A surface built mostly of β-strands poses a chemical problem: greasy side chains lie among charged ones, and any polar group that a binder buries needs a new partner to replace water. Our target, a TNase-like domain-containing protein from Sphingopyxis, presents such a surface to a nanobody. All structures here are computer models, and every binding outcome is a prediction drawn from them.

The target sequence is: MHVIDGDSLTVRQDDAVLTIRLTGLDAVEYRQDCARAAGGGRWTCGREARTALERLAGGGPLHCDLTAKDAYHRTLATCRTLPFPEGIDLSAEMVRQGWAVATDGAYPVEEAEAQAKRRGIWQGDFVRPADWRATHERPATALTAPRPDE

The starting nanobody is: QVQLQESGGGLVQAGGSLRLSCATSTHIDDDYFVAWFRQAPGKEREFVAVLFGSGGSTDYANSVKNRFTISRDNAKNTVYLQMNSLKPEDTAVYYCAAASKDGGTIGRGEVDNWGQGTQVTVSS

A model of the two together, with the target as the first chain:
């Protein structure tokens, strides 16, 4: 298991290596910076969001319910540290700690708590992750050796 | 655009060692993960090892754990599979592939243009 950023991880499942996109949230991007509370300057909120997800996952096995693929071929999932209903819901806790905005009507209580307590990204101004992505390039999806018959 | 080329296969006796290479046209640890798969005659392609990039995180199939090591040499843009204590059941064509960390998947039909690979044959 390898955490990519605050809402994505790569896991091995059977005979595949999958990039999983956690559902219900949109975390700040890995290379994204945020503003601290007034007078505090800027901070690497994207790197810290990745670190937060690494800590929550704990390096152990995750229990994921895979649902669908998105328009970018990422596998959508909800993941917990223990089988439902036990352990930590990774998406919920990332939102509660202020590393992500909630999406699709998910985790409204967790987001409200993070906002009210000015946790993480909510301590200052930040670019919404979707807007940040709209201005930054993405790499190619998958690559193999060239076919010799071309 | 990233291109990949496997090499280093051959015939080796059981208990022996072999190192496969996967040459890449660009640096992989910022945006990509690299995996080795293998396919024995009459079997489906199966996962062998993955290198996740930054931080050097790896994972292995249970059948090769503690015998195979995936690694890289950034100066040569090459990913290696060191195979030790080889067994006849390791006989297969070995493939490497890379996928973007932003939505990429290797396996389950997500890579449909696999190359010719490199043959590893382990004699008893």
């Amino acid at each position: 298991m390898h955490v990519i950023d605050g809402d994505s991880l790569t896991v091995r499942q059977d005979d595949a290596v999958l990039t999983i996109r956690l559902t219900g949230l949109d975390a700040v991007e890995y290379r994204q910076d945020c503003a601290r509370a007034a007078g505090g300057g800027r901070w690497t909120c994207g790197r810290e969001a990745r670190t937060a997800l690494e800590r929550l996952a704990g390096g152990g096995p995750l229990h994921c319910d895979l649902t669908a693929k998105d328009a970018y071929h990422r596998t959508l999932a909800t993941c917990r540290t223990l089988p439902f209903p036990e352990g930590i819901d990774l998406s919920a806790e990332m939102v509660r700690q202020g590393w992500a905005v909630a999406t699709d009507g998910a985790y409204p209580v967790e987001e409200a708590e993070a906002q009210a307590k000015r946790r993480g990204i909510w301590q200052g101004d930040f670019v919404r992750p979707a807007d940040w992505r709209a201005t930054h390039e993405r790499p190619a999806t998958a690559l193999t050796a060239p076919r010799p018959d071309e | 655009q990233v291109q990949l080329q496997e090499s280093g296969g051959g015939l080796v006796q059981a208990g022996g060692s072999l190192r496969l290479s996967c040459a890449t046209s660009t640096h992989i640890d910022d945006d990509y993960f690299v995996a080795w798969f293998r396919q024995a005659p009459g079997k489906e392609r199966e996962f062998v090892a993955v290198l996740f990039g930054s931080g050097g995180s790896t994972d292995y199939a249970n059948s090769v754990k503690n015998r195979f090591t995936i690694s890289r040499d950034n100066a040569k843009n090459t990913v290696y599979l060191q195979m030790n204590s080889l067994k006849p059941e390791d006989t297969a064509v070995y493939y490497c592939a890379a996928a973007s960390k932003d939505g990429g998947t290797i396996g389950r039909g997500e890579v449909d243009n696999w190359g010719q690979g490199t043959q590893v044959t382990v004699s008893s």

Numbering runs sequentially along each chain, not by an antibody scheme. Each design is made from, and compared with, the running best.

What happens with F52S+K101F+D112P? The design ranks lower and is set aside. In the starting binder, Phe52 in CDR2 covers target Met1, His2 and Thr10, while in CDR3 Lys101 rests on target Ile4 and Asp112 grazes target Arg147. The variant cannot be placed reliably. Losing the aromatic ring may matter, but we cannot separate the three mutations.

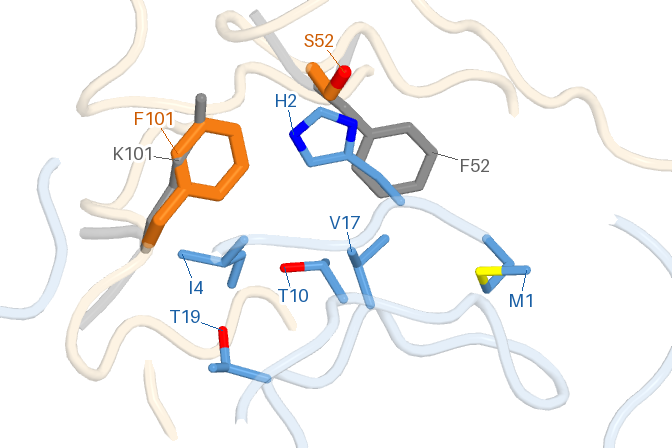
K101F and F52S overlaid on the earlier pose near target Met1, His2, Ile4 and Thr10, with old side chains gray, new ones orange and target residues blue. In every panel, a dashed line is a polar contact in that particular model; the text counts only contacts that most of the models share.

How does D31W+D112Q fare? Predicted affinity is lower, and neither mutation is kept. Binder Asp31 in CDR1 has no steady contact, Asp112 hardly any, and the variant has no dependable pose, so contacts leave this result unexplained.

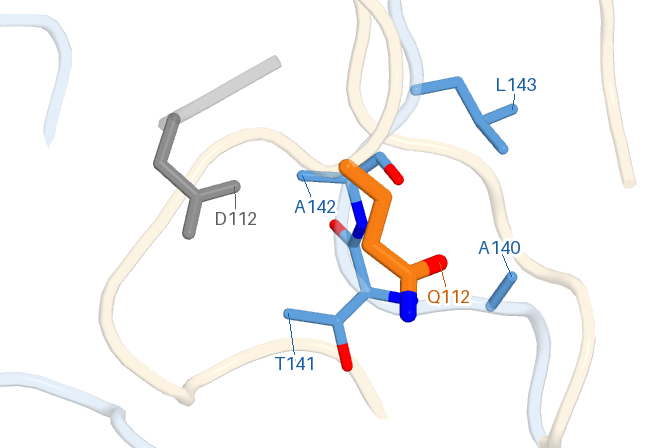
D112Q overlaid on the earlier pose, near target Ala140, Thr141, Ala142 and Leu143.

What does G103N do in CDR3? It is predicted to boost binding and becomes the running best. The glycine only brushes target Thr19, His73 and Arg74. Asparagine hydrogen-bonds to the backbone of target Tyr72 and lies against Arg74, suggesting that a short amide can reach a polar partner that glycine leaves unused.

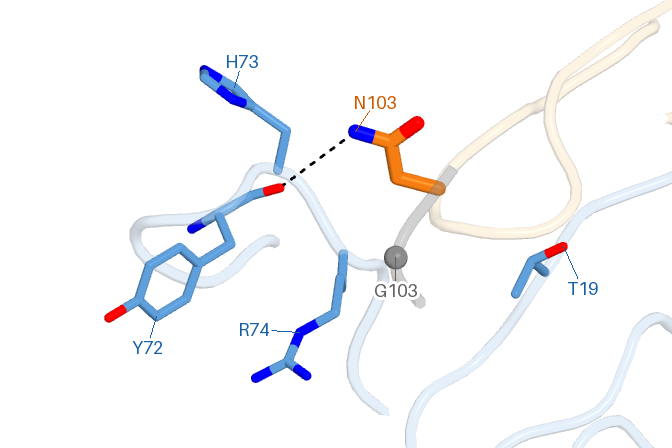
G103N with target Thr19, Tyr72, His73 and Arg74.

And D102R, next door? It ranks far lower and is dropped. Binder Asp102 lightly touches target Thr19 and Arg74, whereas the arginine variant finds no convincing placement. Reversing the charge near a target arginine could be costly, at least in this version of the loop.

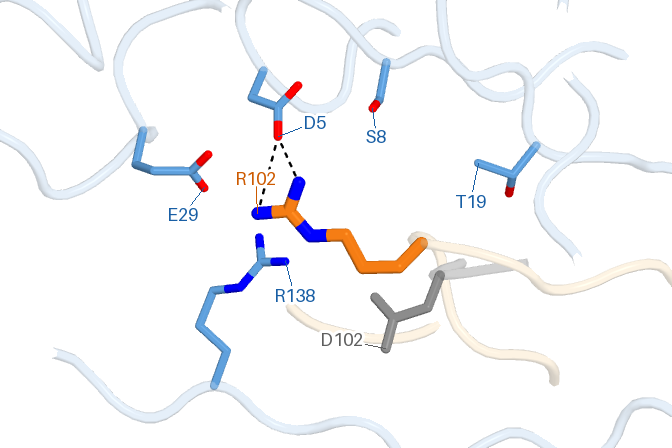
D102R with target Asp5, Ser8, Thr19, Glu29 and Arg138.

What follows from K101V? It is computed to be favorable and is carried forward. Both lysine and valine make a backbone hydrogen bond to target Thr19, but the pose shifts and binder Ser54 gains a backbone hydrogen bond to target His2. Valine, compact and partial to extended backbones, may help the nanobody settle against the strands.

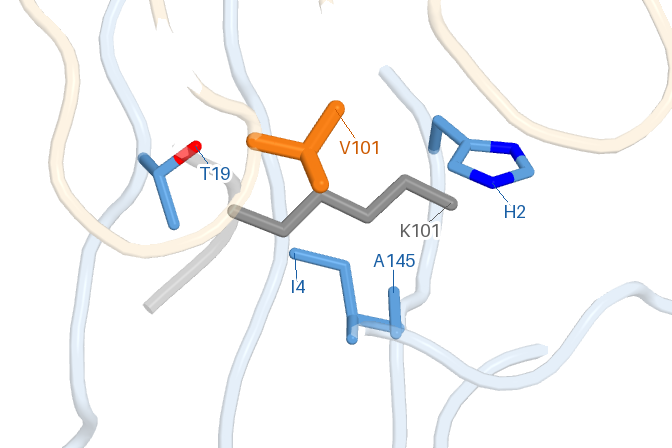
K101V with target His2, Ile4, Thr19 and Ala145.

Suppose we now make N103G? Predicted affinity falls steeply, so asparagine stays. The bond to target Tyr72 and the packing against Arg74 give way to glancing contacts, and a new salt bridge from binder Asp102 to target Arg138 evidently does not compensate. The amide is thus favored with either lysine or valine at binder position 101.

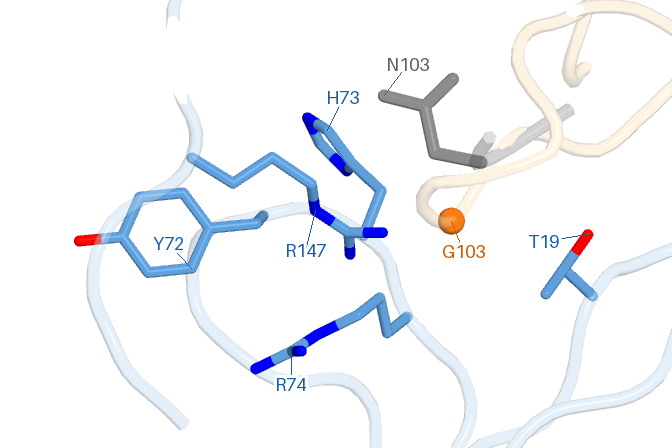
N103G with target Thr19, Tyr72, His73, Arg74 and Arg147.

What about V50P in CDR2? It is computed to be strongly unfavorable and is discarded. Binder Val50 sits against target Val17, a good hydrophobic match, while the proline variant yields no trustworthy complex. Proline lacks a backbone NH and may distort the strand supporting this contact.

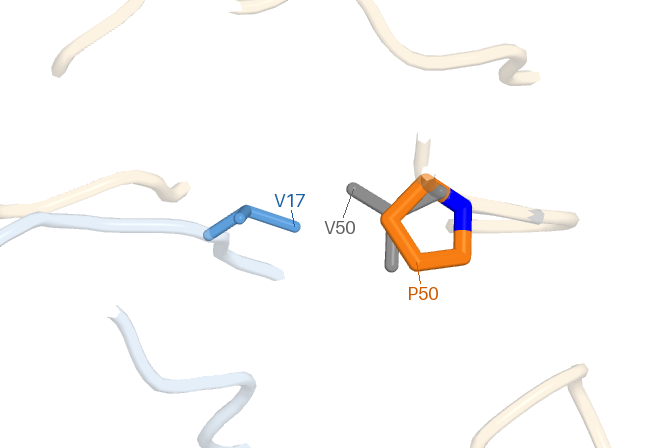
V50P overlaid on the earlier pose, beside target Val17.

Where does D30Y in CDR1 leave us? It ranks lower and is not retained. The aspartate has no stable partner. Tyrosine reaches target Pro146, but binder Arg108 loses its contact with target Leu66, so a gain at the margin may come at a price elsewhere.

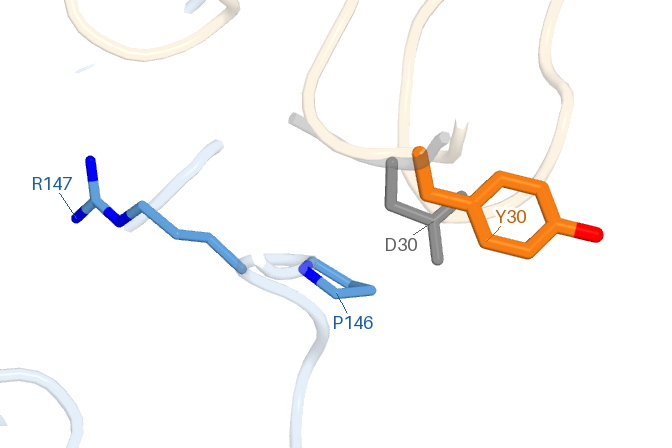
D30Y with target Pro146 and Arg147.

Does D59E in CDR2 make a difference? Predicted affinity is about the same, so aspartate remains. Both acids form a salt bridge with target Arg12, and the longer glutamate adds a hydrogen bond to the backbone of target Met1. The shared charge seems to count for more than the extra bond.

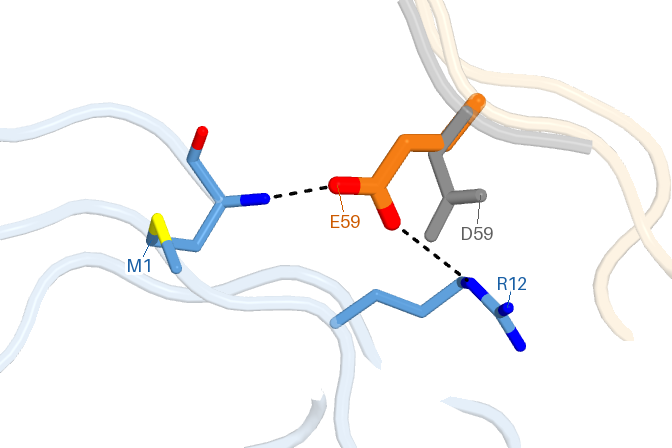
D59E with target Met1 and Arg12.

What comes of G53A+D102Y? The pair is predicted to boost binding and becomes the running best. Binder position 53 in CDR2, previously without a steady contact, makes a backbone hydrogen bond to target His2. Tyr102 lies against target Leu143 and Ala145, where the aspartate made only faint contacts. Binder Phe52 also gains target Val11, and binder Val101 gains target Ile4. Alanine may steady its loop while tyrosine buries nonpolar surface, but neither can be credited alone.

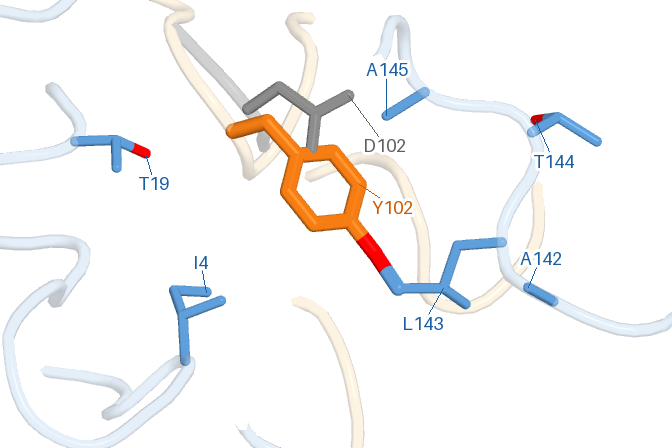
D102Y with target Ile4, Thr19, Ala142, Leu143 and Ala145.

How does V101K+I106R compare? It ranks much lower and is left behind. Binder Val101 touches target Ile4 and bonds to Thr19, while binder Ile106 pairs backbone to backbone with target Val17. No reliable pose emerges for the variant. Long cationic side chains may suit this stretch of CDR3 poorly, although earlier designs accommodate Lys101.

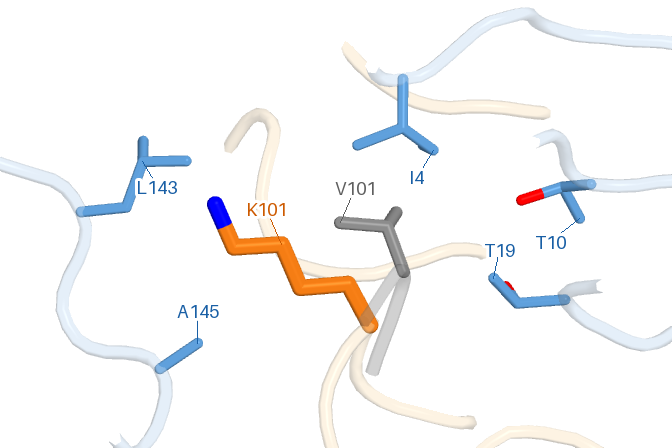
V101K overlaid on the earlier pose, near target Ile4, Thr10, Thr19, Leu143 and Ala145.

What is the effect of G104L? It is predicted to diminish binding sharply, and glycine is retained. Binder Gly104 makes a backbone-to-backbone hydrogen bond with target Thr19, whereas the leucine variant cannot be positioned with confidence. That close approach probably needs glycine's small size or conformational freedom.

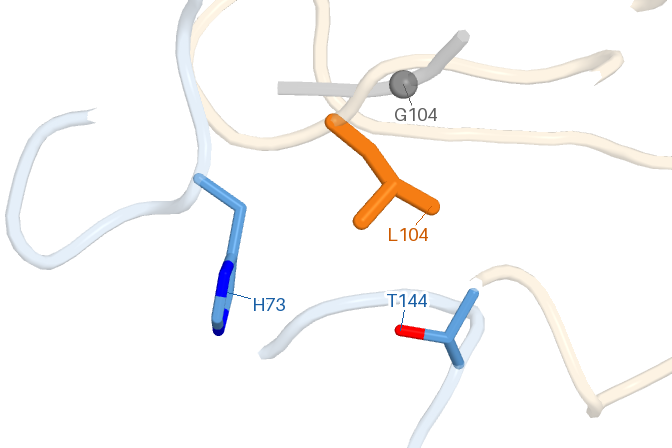
G104L with target His73 and Thr144.

Now what of S54G+S57N+Y102R? Predicted affinity is higher, and all three mutations are carried forward. In CDR2, position 54 skims target His2 before and after, while Asn57 turns serine's marginal contact into a hydrogen bond with the backbone of target Met1. Binder Arg102 gives up tyrosine's packing on target Leu143 and Ala145 and only brushes Thr19 and Arg74. The new bond is a plausible contributor, though untested alone. Arginine at 102, unfavorable earlier, is acceptable here, so its effect appears to depend on the surrounding sequence.

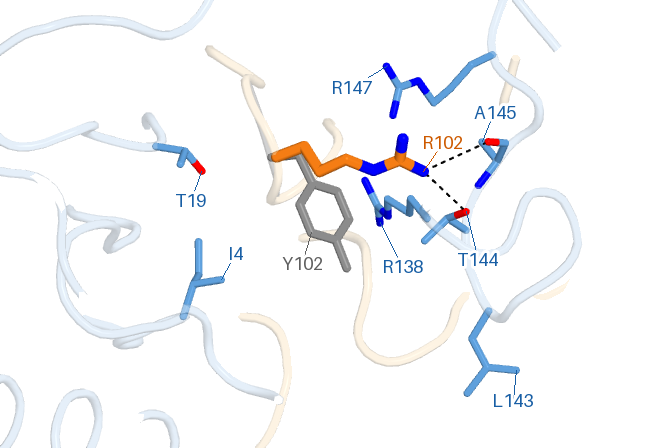
Y102R with target Ile4, Thr19, Arg138, Leu143, Ala145 and Arg147.

What does I106T bring? It ranks far lower, so isoleucine stays. The backbone bond to target Val17 survives, but the pose shifts: binder Phe37 in the framework loses target Asp15, and binder Asn103 loses its packing on target Arg74. Threonine is also β-branched, so isoleucine's greater nonpolar bulk may be what holds the loop in place.

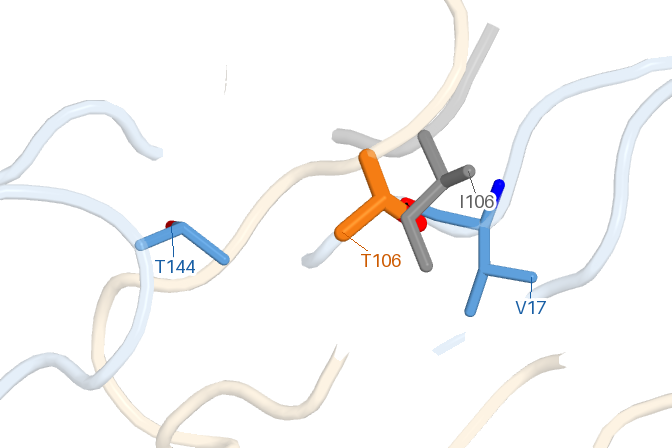
I106T with target Val17 and Thr144.

And if CDR1 carries D31L+F33N? Predicted affinity is much lower, and both mutations are dropped. Binder Leu31 reaches target Pro146, where aspartate had no steady partner. Phe33 spans target Thr10, Val17 and Leu18, but asparagine keeps only Val17. Binder Ile106 gains packing on Val17, while binder Gly104 loses its bond to target Thr19. Removing the ring from a hydrophobic patch is the likelier cause, though it is not isolated.

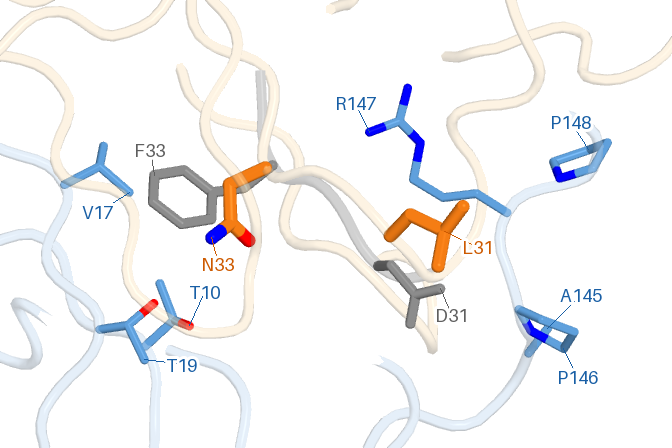
F33N and D31L with target Thr10, Val17, Thr19 and Pro146.

What happens with D29E+R102S+G104E? The combination is computed to be highly unfavorable and is not kept. Binder position 29 in CDR1 remains without a steady contact, and position 102 trades faint contacts with target Thr19 and Arg74 for equally faint ones with Ile4 and Arg138. In a different pose, binder Glu104 forms a salt bridge with target Arg31 in place of glycine's backbone bond to Thr19. This fits a need for glycine, although the other mutations may contribute.

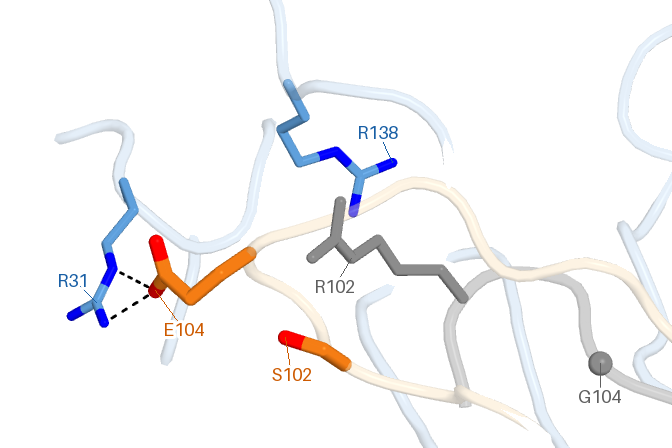
G104E and R102S with target Arg31 and Arg138, the old binder overlaid on the new pose.

The best design overall carries G53A+S54G+S57N+K101V+D102R+G103N. It ranks far higher than the start, and its interface is modeled with confidence.

Its sequence is: QVQLQESGGGLVQAGGSLRLSCATSTHIDDDYFVAWFRQAPGKEREFVAVLFAGGGNTDYANSVKNRFTISRDNAKNTVYLQMNSLKPEDTAVYYCAAASVRNGTIGRGEVDNWGQGTQVTVSS

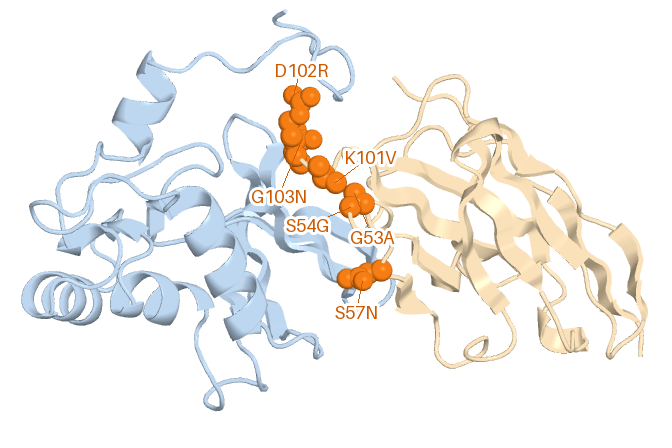
The whole final complex, with the target pale blue, the binder pale orange and side chains that differ from the start as orange spheres.

So what does this target want from a binder? The predictions favor a CDR3 that lies along the target strand from Val17 to Thr19, bonding through the backbones of binder Val101, Gly104 and Ile106. They favor a compact nonpolar residue at 101, glycine at 104, a larger hydrophobe at 106, and an amide at 103 to reach target Tyr72 and Arg74.

Around target Val17, the favored models keep binder Phe33, Phe47 and Val50, with Phe37 against target Asp15. Binder Phe52 covers the target's first residues, where Ala53 and Asn57 add hydrogen bonds. Either acid at binder position 59 pairs with target Arg12, and binder Glu110 pairs with target Lys69.

The predictions argue against proline at binder position 50, threonine at 106 and bulk at 104. Designs that remove the rings at 33 or 52, or add large side chains at 30 or 31, also rank lower, mostly in combination with other mutations. Position 102 is best judged in context, and a new contact is worth little in these models if it unseats the central ones.